User: The target is a CRISPR type III-associated protein domain-containing protein.

Target sequence: MTKVKKNPYEPYRFLLQALDPIHVGTGGYRLGRVDLSIVREPGTNLPKLPGTGISGAARYYSALTYGKIVCAGQGIKDASGDGHCGDPQCPICYTFGSLNIKKGKETDKKGEETVAMAGTVRIFDARLLLFPVSSMAGPVWLTSPEVLSDVIANFKIDDLAKEVKANSQEIEVLAGNEFNGFEYLNLGWLMVKINPDHKKLDKLLEENEKWKDITSKLPEHVKPKIIVVPDSIFSLVVNSNLEVRTSVSIDPSTGAAREGALFTYEAIPRGTIFWLDVVENDYRNVNASDSPFPVKYKFKRNEIDTNEELPEPWNKPIDVVKTGLKMMEFLGVGGMNTRGFGRVKLLGSTPEVNEDAKS

Starting minibinder sequence: MKKIVRLVVFEWGGKIVVVPFEEKDGKIFPDLYFLNEKQAKKLIEKYKKEEPEFYKEAKKELKENPEKFPDWKLLKKLL

Computed backbone of the complex, before any changes:
């Protein structure tokens, strides 16, 4: 029997849902009605969760889970001493990479030498899949043909795009059977016409295996309330339905409100569903001795307990990432600073190109 | 002297996850433990003794706003 050698390059797609309003800022204050704006995709102007922020949070939370918090750091830029360990046998540094600044104690006139190790995963931006909006029929979840074409393989975008339209006279959308009897619906401020064939959306998407896989991971109440809007309308509706919230500045060292500090910010609403690609390239796994995996136990500490098992063992770099993403549900996004807030739930993952020919 | 400023508790993989955030000299230091019920109660009792004001406030907050906690039933059992 001939063993098939596995390609070390494996793409994964995760689905995430906002449990709280989420703000991932651009930094600094802005003039106008909103003091702090959110990060957006330049071409579409759609809000997103930057992959760098997700990667930082995933690294921090996986290092925390493992009990090796030194490897959760951002790399050392000064004499603080909190750098990555840089050990290729550390599952955190093996997965996310390391930048380790070593100070020369003897003859190094610069006083530092940077040592870098490339990680085995890449975490991309989390992008909108389904965006919740208020309507006279309760909350609905919006998407568009281009969004779906980015997510669903072998998708006939032209067939779906023909069934939605926006011009100066009318905006027509596709909605499912729960909207039978609605001729018009409001999406926040915007009135739209619902295509009277309430089965057409399902007919266009029903036989797509990737769509079935996605919808199987959604909360049960979301799927029947999906509405497909024209691409030209999606960005408009999303950006006009972001939350604008008022908050009090919090001193991160005390958790107490700073005196007299109020500010406004934009937030992605609760219930928003994102998709996130993570690519695993385990290029270092040539021999068994070259890999820190499997990892079954926390890093040994001498404080409370010994030989604490991880809730789920790590067999591959992607398992470390999944642990980090799972912790975002309980600890929130951006747990490394006070500006991070909002819990994000991992709904599931799908190997986008993983073809299981047998099972 | 350290003090607790945040405590997160939830269940994962048949274990109780306890994540204390402790503050020293203006910096926050998190830790994470995988415990059984007896161990979690022992750790919470340690916090009750060492941080009575935090424990009291957490218990009050849990009673008034349980929806703010990921696993309020579990936390109530431990407090």
């Amino acid at each position: 029997m001939t063993k098939v050698k596995k390609n070390p390059y494996e793409p994964y797609r995760f689905l995430l849902q906002a449990l709280d309003p989420i703000h991932v800022g651009t930094g600094g204050y802005r003039l106008g009605r909103v003091d702090l704006s959110i990060v957006r995709e330049p071409g579409t102007n759609l809000p997103k969760l930057p992959g760098t922020g997700i990667s930082g949070a995933a690294r921090y939370y996986s290092a925390l889970t493992y009990g090796k918090i030194v490897c959760a750091g951002q790399g050392i830029k000064d004499a603080s001493g909190d750098g990555h360990c840089g050990d290729p046998q550390c599952p955190i540094c093996y997965t996310f990479g390391s930048l380790n600044i070593k100070k020369g104690k003897e003859t190094d006139k610069k006083g530092e030498e940077t040592v870098a190790m490339a990680g085995t995963v890449r975490i991309f931006d989390a992008r909108l899949l389904l965006f919740p909006v208020s309507s006279m029929a309760g909350p609905v979840w919006l998407t568009s043909p281009e969004v779906l074409s980015d997510v669903i393989a072998n998708f006939k975008i032209d067939d779906l795009a023909k069934e939605v339209k926006a011009n100066s006279q009318e905006i027509e959308v596709l909605a499912g059977n729960e909207f039978n009897g609605f001729e018009y619906l409001n999406l926040g401020w915007l009135m739209v016409k619902i295509n009277p064939d309430h089965k057409k959306l399902d007919k266009l998407l029903e036989e797509n295996e990737k769509w079935k896989d996605i919808t199987s991971k959604l909360p049960e109440h979301v799927k029947p309330k999906i509405i497909v809007v024209p691409d030209s309308i999606f960005s408009l509706v999303v950006n006009s339905n972001l939350e604008v919230r008022t908050s009090v500045s919090i001193d991160p060292s005390t958790g107490a409100a700073r005196e007299g500090a109020l500010f406004t910010y934009e937030a992605i609403p609760r219930g928003t569903i994102f998709w996130l690609d993570v690519v695993e390239n385990d290029y270092r796994n040539v021999n068994a001795s070259d890999s820190p995996f499997p990892v079954k136990y926390k890093f040994k500490r001498n404080e409370i307990d010994t030989n604490e098992e991880l809730p789920e063992p790590w067999n591959k770099p992607i398992d470390v990432v999944k642990t980090g993403l799972k912790m975002m549900e309980f600890l929130g996004v951006g747990g490394m600073n006070t500006r991070g807030f909002g819990r994000v739930k991992l709904l599931g993952s799908t190997p986008e190109v993983n073809e299981d020919a047998k099972s | 002297m350290k003090k607790i400023v945040r405590l997160v508790v939830f269940e994962w993989g048949g274990k109780i996850v306890v994540v204390p955030f402790e503050e020293k000299d203006g910096k926050i230091f998190p830790d994470l433990y995988f415990l059984n019920e007896k161990q979690a109660k022992k750790l919470i009792e340690k916090y009750k003794k060492e941080e009575p004001e935090f424990y009291k406030e957490a218990k009050k907050e849990l009673k008034e706003n349980p929806e703010k906690f990921p696993d309020w039933k579990l936390l109530k059992k431990l407090l």

All structures and outcomes here are computed predictions, not measurements.

The first round is W12V/L35F. Binder Trp12, on the first strand, rests against target Thr65, Pro311, Glu312, Thr323, Lys326 and Met327, while binder Leu35 grazes target Glu308. Tell me whether these changes affect binding.

Expert: They seem to: predicted binding weakens sharply, and the starting sequence remains the working design. The variant has no reliable placement on the target. Valine is probably too small to span the surface that tryptophan covers, though L35F may contribute.

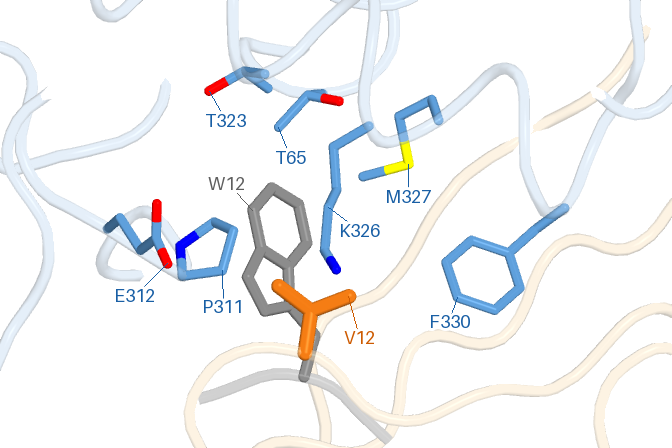
W12V beside target Thr65, Pro311, Lys326 and Met327, with the old side chain gray, the new one orange and target residues blue. In every panel, a dashed line is a polar contact in that particular model; only those that persist from model to model count as bonds in the text.

User: Binder Pro30, on the third strand, lies against target Tyr60 and Leu64. Does W12Y/P30Q, which also replaces that tryptophan, outperform the working design?

Expert: No, it is predicted to underperform. Binder Tyr12 keeps only target Pro311, Lys326 and Met327, while Gln30 retains proline's partners and hydrogen-bonds to target Tyr60. The binder shifts, and its Leu32 loses target Thr65 and a backbone hydrogen bond to target Lys298. Those losses may outweigh the new bond, but neither change can be singled out.

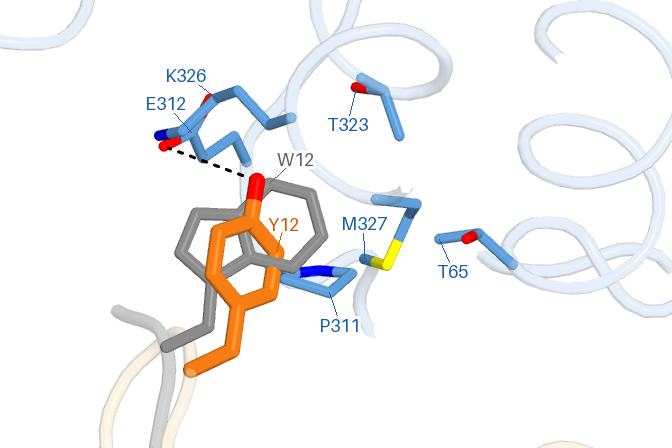
W12Y with target Thr65, Pro311, Lys326 and Met327.

User: Binder Gly26, in a loop, and Gln39, in the first helix, have no lasting target contact. Is G26K/Q39I a tighter or a looser binder?

Expert: Far looser, by prediction, with no dependable bound arrangement. The contacts don't explain it. Glycine permits unusual backbone angles, so replacing it might strain the binder's fold.

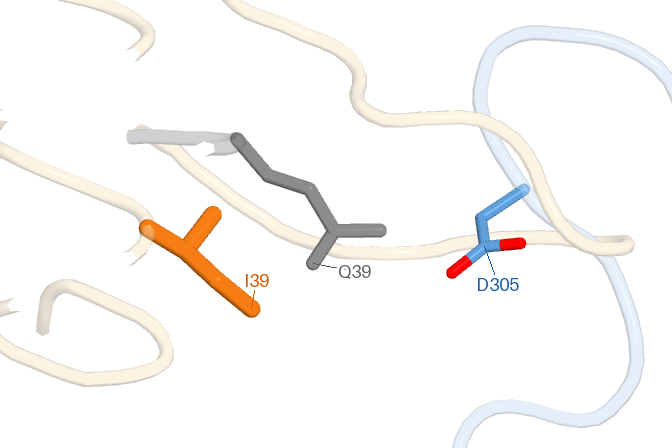
Q39I near target Asp305, with the variant laid onto the earlier design's pose.

User: Binder Lys15, on the second strand, has no regular target partner, and Asp31, on the third, brushes target Leu64. Would K15E/D31E bind any differently?

Expert: Yes, it is expected to bind more strongly, and it becomes the working design. Binder Glu15 hydrogen-bonds to target Thr306 and Asn307, and Glu31 grazes target Asn302. As the binder shifts, its Val8 gains target Phe330 and its Phe34 loses target Thr65. Binder Leu32 gains target Met327 and moves its backbone bond from target Lys298 to Asn302. A carboxylate plausibly suits the threonine and asparagine donors, although the two changes share the result.

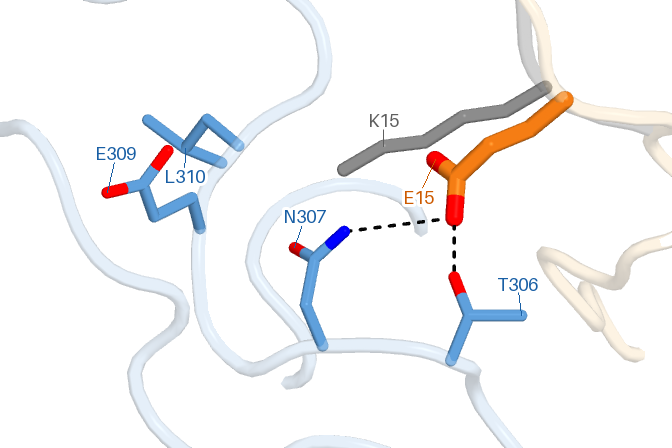
K15E with target Thr306, Asn307, Glu309 and Leu310.

User: Binder Val5, on the first strand, makes no consistent contact. Binder Leu32, on the third, meets target Leu64, Thr65 and Met327, besides that backbone bond. What's the likely effect of V5I/L32M?

Expert: A predicted gain in binding, so both changes are carried forward. Binder Ile5 just reaches target Asn337, and Met32 sits against target Leu64 and Thr65 without leucine's other contacts. Flexible methionine may fit this helical surface more comfortably, but the contacts offer no clear explanation.

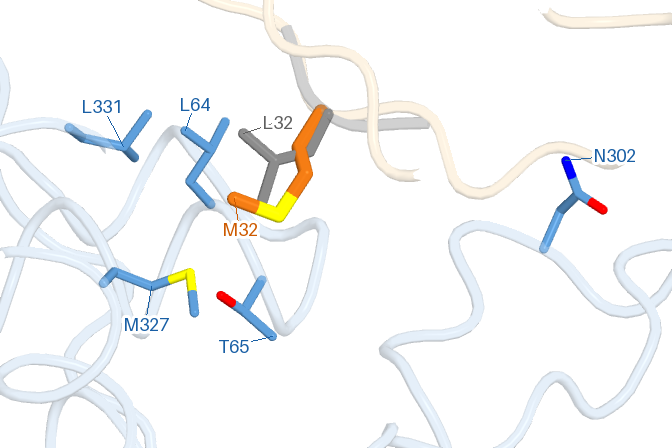
L32M with target Leu64, Thr65, Asn302 and Met327.

User: Binder Trp12 now touches target Thr65, Pro311, Glu312, Lys326 and Met327, while Lys41, in the binder's first helix, is off the interface. Assume W12Y/K41R is introduced. Is binding predicted to drop?

Expert: No, it's predicted to stay about level, and the working design stands. Binder Tyr12 meets target Pro311, Glu312, Met327 and Phe330 and hydrogen-bonds to Glu312 and Lys326. Binder Arg41 stays unengaged, while Arg6 and Val8 lose their packing against target Leu331 and Phe330, respectively. An aromatic ring with a bonding hydroxyl seems an adequate substitute here.

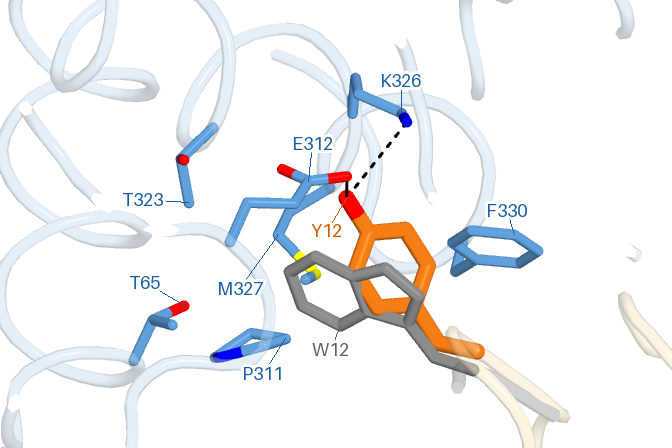
W12Y with target Pro311, Glu312, Lys326, Met327 and Phe330.

User: Binder Phe69, in a loop, skims target Arg343. Tell me whether W12Y/F69T affects binding.

Expert: It seems to: modelled binding weakens. Binder Tyr12 makes the same two hydrogen bonds, and Thr69 settles against target Arg343. However, binder Glu67 loses its backbone bond to that arginine, and binder Arg6 again loses its packing. Since tyrosine is tolerated in the previous round, F69T is the likelier cause, perhaps by rearranging the loop.

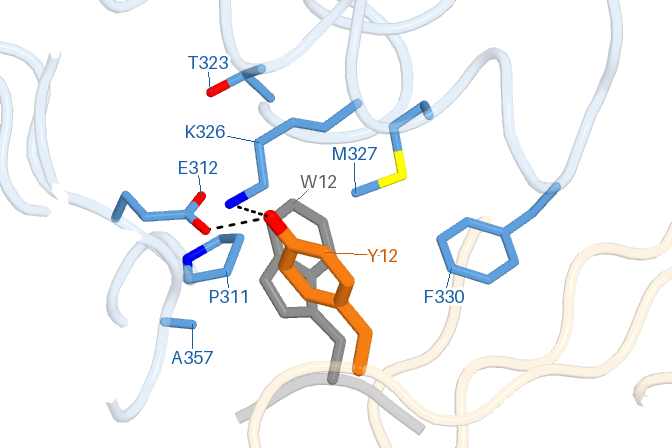
W12Y with target Pro311, Glu312, Lys326 and Met327.

User: Binder Phe10, on the first strand, presses against target Met327 and Phe330, and Val19, on the second, against target Leu331. Does F10L/V19Y outperform the working design?

Expert: No, its predicted binding is much weaker, and no trustworthy pose emerges. Leucine may underfill one part of this hydrophobic patch while tyrosine crowds another, or one change alone may be responsible.

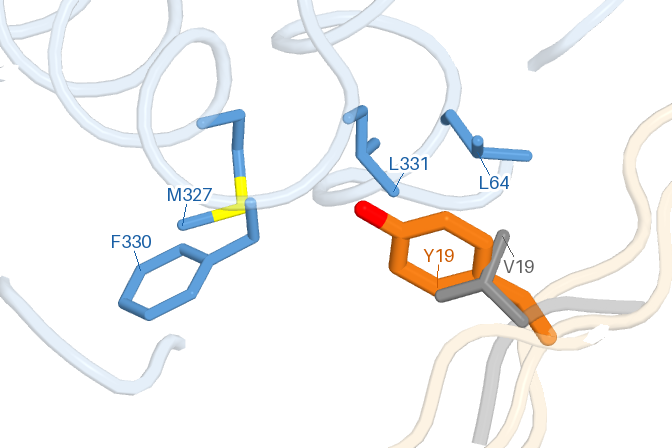
V19Y laid onto the earlier design's pose, with target Leu64, Met327, Phe330 and Leu331.

User: M32Y/F69D replaces the binder methionine on target Leu64 and Thr65, and the phenylalanine near target Arg343. Is it tighter or looser than the working design?

Expert: Looser, as computed. Binder Tyr32 meets target Tyr60 and Leu64 but not Thr65, and Asp69 only grazes target Arg343 despite the opposite charge. The binder shifts and its Phe10 and Trp12 find extra contacts, but Trp12 loses target Glu312 and Arg6 loses its hold on target Leu331. The rigid tyrosine ring may force that displacement.

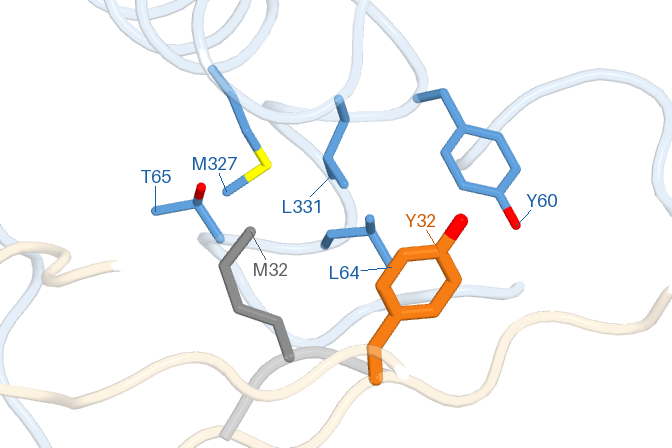
M32Y with target Tyr60, Leu64 and Thr65.

User: At the same two positions, would M32I/F69Y bind any differently from the working design?

Expert: Yes, far more weakly, according to the prediction. Binder Ile32 keeps only target Leu64, Tyr69 has no stable contact, and Glu67 loses its bond to target Arg343. Short, branched isoleucine may lack the reach to target Thr65, though the loop change could matter too.

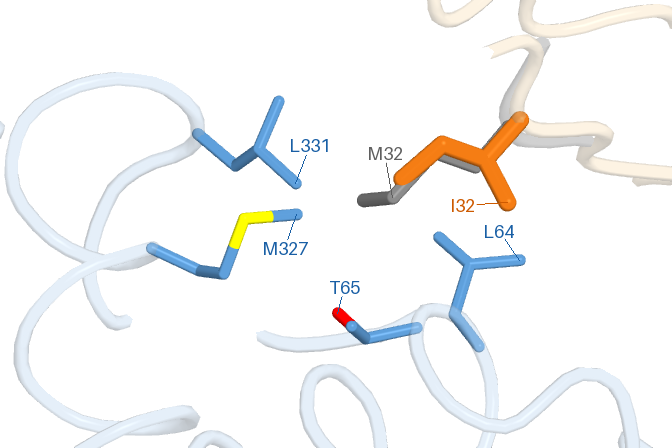
M32I with target Leu64, Thr65, Met327 and Leu331.

User: What's the likely effect of W12H/P30K, replacing the binder's widely connected tryptophan and its proline on target Tyr60 and Leu64?

Expert: A large predicted loss. Binder His12 retains just target Pro311 and Met327, and Lys30 just target Tyr60. Binder Ile5 and Phe34 pick up target Thr338 and Thr65, respectively, while Arg6 loses its packing. A smaller polar ring and a charged chain probably cover these largely nonpolar spots poorly.

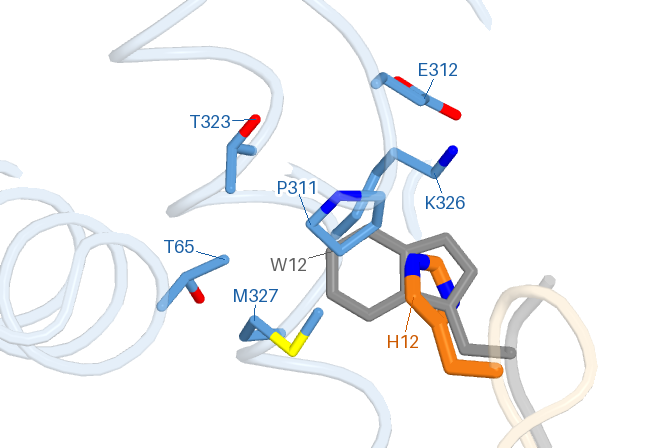
W12H with target Thr65, Pro311, Lys326 and Met327.

User: Assume F10W/W12K is introduced, changing both binder rings that touch target Met327. Is binding predicted to drop?

Expert: Yes, it's predicted to drop. Binder Trp10 covers target Met327, Phe330 and Leu331, but Lys12 gives up tryptophan's contacts and puts a positive charge near target Lys326. In the shifted pose, binder Glu31 forms a salt bridge with target Arg301, while binder Arg6 and Val8 lose some packing. Repulsion and lost coverage plausibly outweigh the gains.

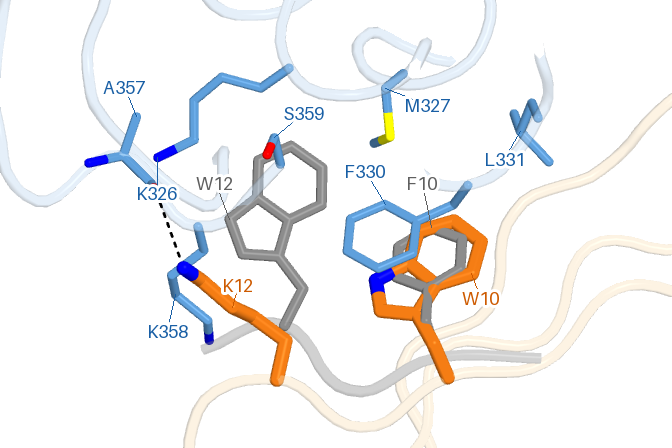
F10W/W12K with target Lys326, Met327, Phe330 and Leu331.

User: Binder Glu50 and Leu78, in the first and third helices, have no persistent target contact. Tell me whether E50K/L78F affects binding.

Expert: It seems to: predicted binding weakens. Neither new residue engages the target, yet the binder shifts. Direct contacts don't account for the loss.

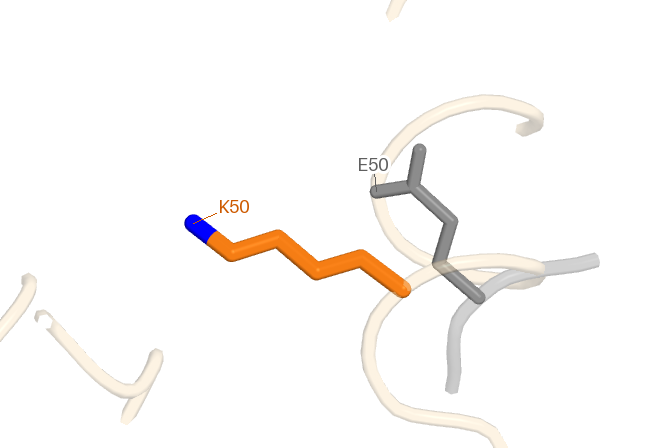
E50K, with no target residue close enough to draw.

User: On the binder's third strand, Ile28 rests on target Asn337, and Phe34 on target Lys298 and Pro311. Does I28S/F34Q outperform the working design?

Expert: No, it is expected to underperform by a wide margin. Binder Ser28 loses contact, and Trp12 loses target Thr65. Binder Gln34 keeps target Pro311 and hydrogen-bonds to target Lys298 and the Glu309 backbone. Such polar bonds compete with water and may not repay the lost hydrophobic packing.

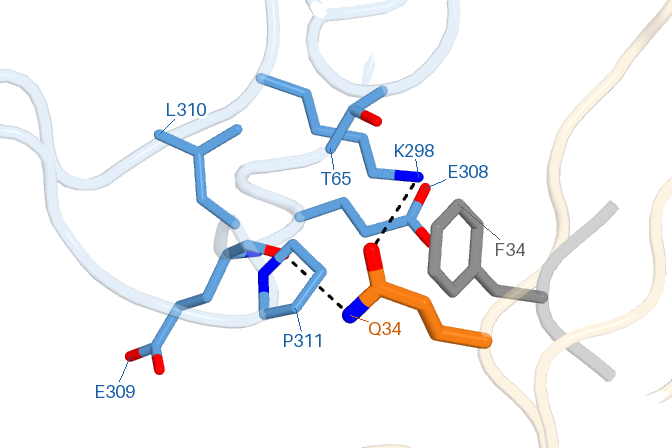
F34Q with target Lys298, Glu309 and Pro311.

User: Binder Glu22, on the second strand, has no regular partner, and Glu31 now brushes target Leu64. Is E22L/E31D tighter or looser?

Expert: Looser, in the prediction. Binder Leu22 stays unengaged, and Asp31 keeps the same faint contact. The binder shifts, its Phe34 gaining target Thr65 and its Arg6 losing packing against target Leu331. This fits a preference for the longer acid at position 31, but E22L clouds that inference.

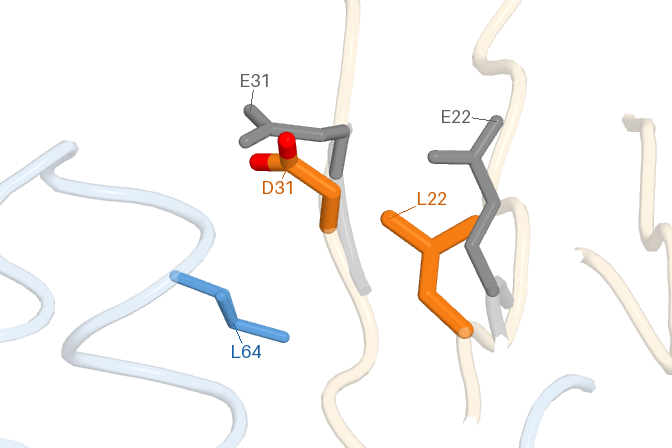
E22L/E31D with target Leu64.

User: Binder Arg6, on the first strand, lies along target Leu331 and hydrogen-bonds to its backbone. Binder Pro70, in a loop, sits on target Phe330. Would R6K/P70K bind any differently?

Expert: Yes, computed binding is much weaker. Neither lysine holds a target contact. Binder Trp72 reaches target Phe330, but Trp12 loses target Glu312, and binder Lys68 approaches the like-charged target Arg343 as Glu67 loses its bond there. Lysine probably reproduces neither arginine's bonding geometry nor proline's control of the loop.

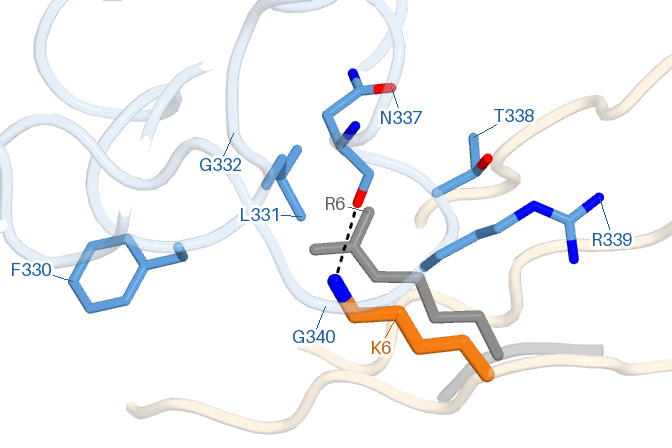
R6K with target Phe330, Leu331, Gly332 and Asn337.

User: What's the likely effect of M32S/F34H, replacing the binder side chains that cover target Leu64, Thr65, Lys298 and Pro311?

Expert: A large predicted loss, with no convincing placement on the target. Smaller, more polar residues likely strip too much hydrophobic surface from the third strand. The working design is unchanged.

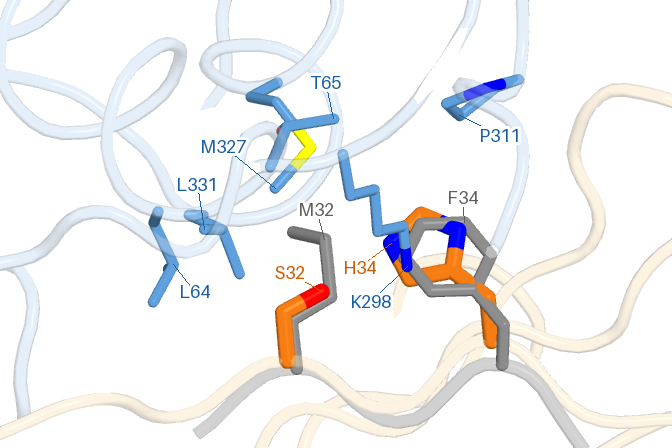
M32S/F34H with target Leu64, Thr65, Lys298 and Pro311.

User: Which design is best overall, and what does this target want from a binder?

Expert: The best carries V5I/K15E/D31E/L32M and is predicted to bind far better than the start.

Final sequence: MKKIIRLVVFEWGGEIVVVPFEEKDGKIFPEMYFLNEKQAKKLIEKYKKEEPEFYKEAKKELKENPEKFPDWKLLKKLL

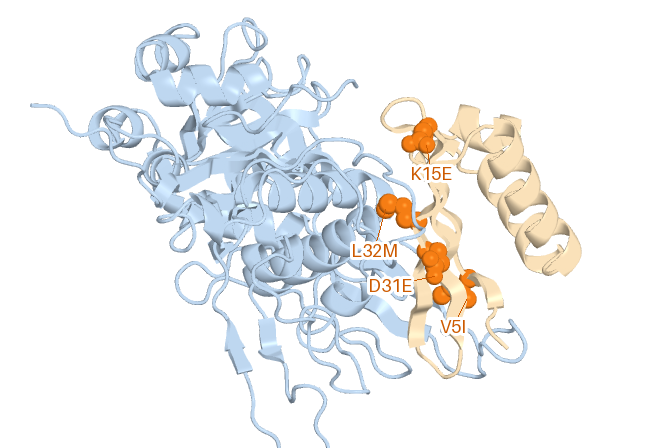
The whole final complex, with the target pale blue, the binder pale orange and side chains that differ from the start as orange spheres.

The predictions favor a hydrophobic sheet face laid across the target's helices. Binder Val8, Phe10, Val19 and Phe21 together cover target Met327, Phe330 and Leu331, while binder Pro30 and the flexible Met32 cover target Tyr60, Leu64 and Thr65. Binder position 12 suits a large aromatic, either tryptophan or, in one setting, tyrosine. Nonpolar binder Ile28 and Phe34 extend the interface onto target loops.

Around that core, the favored design keeps binder Arg6 bonded to the target Leu331 backbone, glutamates at 15 and 31, and a loop that places Pro70 on target Phe330 and the Glu67 backbone by target Arg343.

Because the changes come in pairs, individual preferences remain inferences. The predictions argue against small or polar replacements in the core, positive charge beside target Lys326 or Arg343, tyrosine at binder position 19, tyrosine or isoleucine at 32, and disturbing binder Phe69 or Pro70. Even changes away from the interface can lower predicted binding.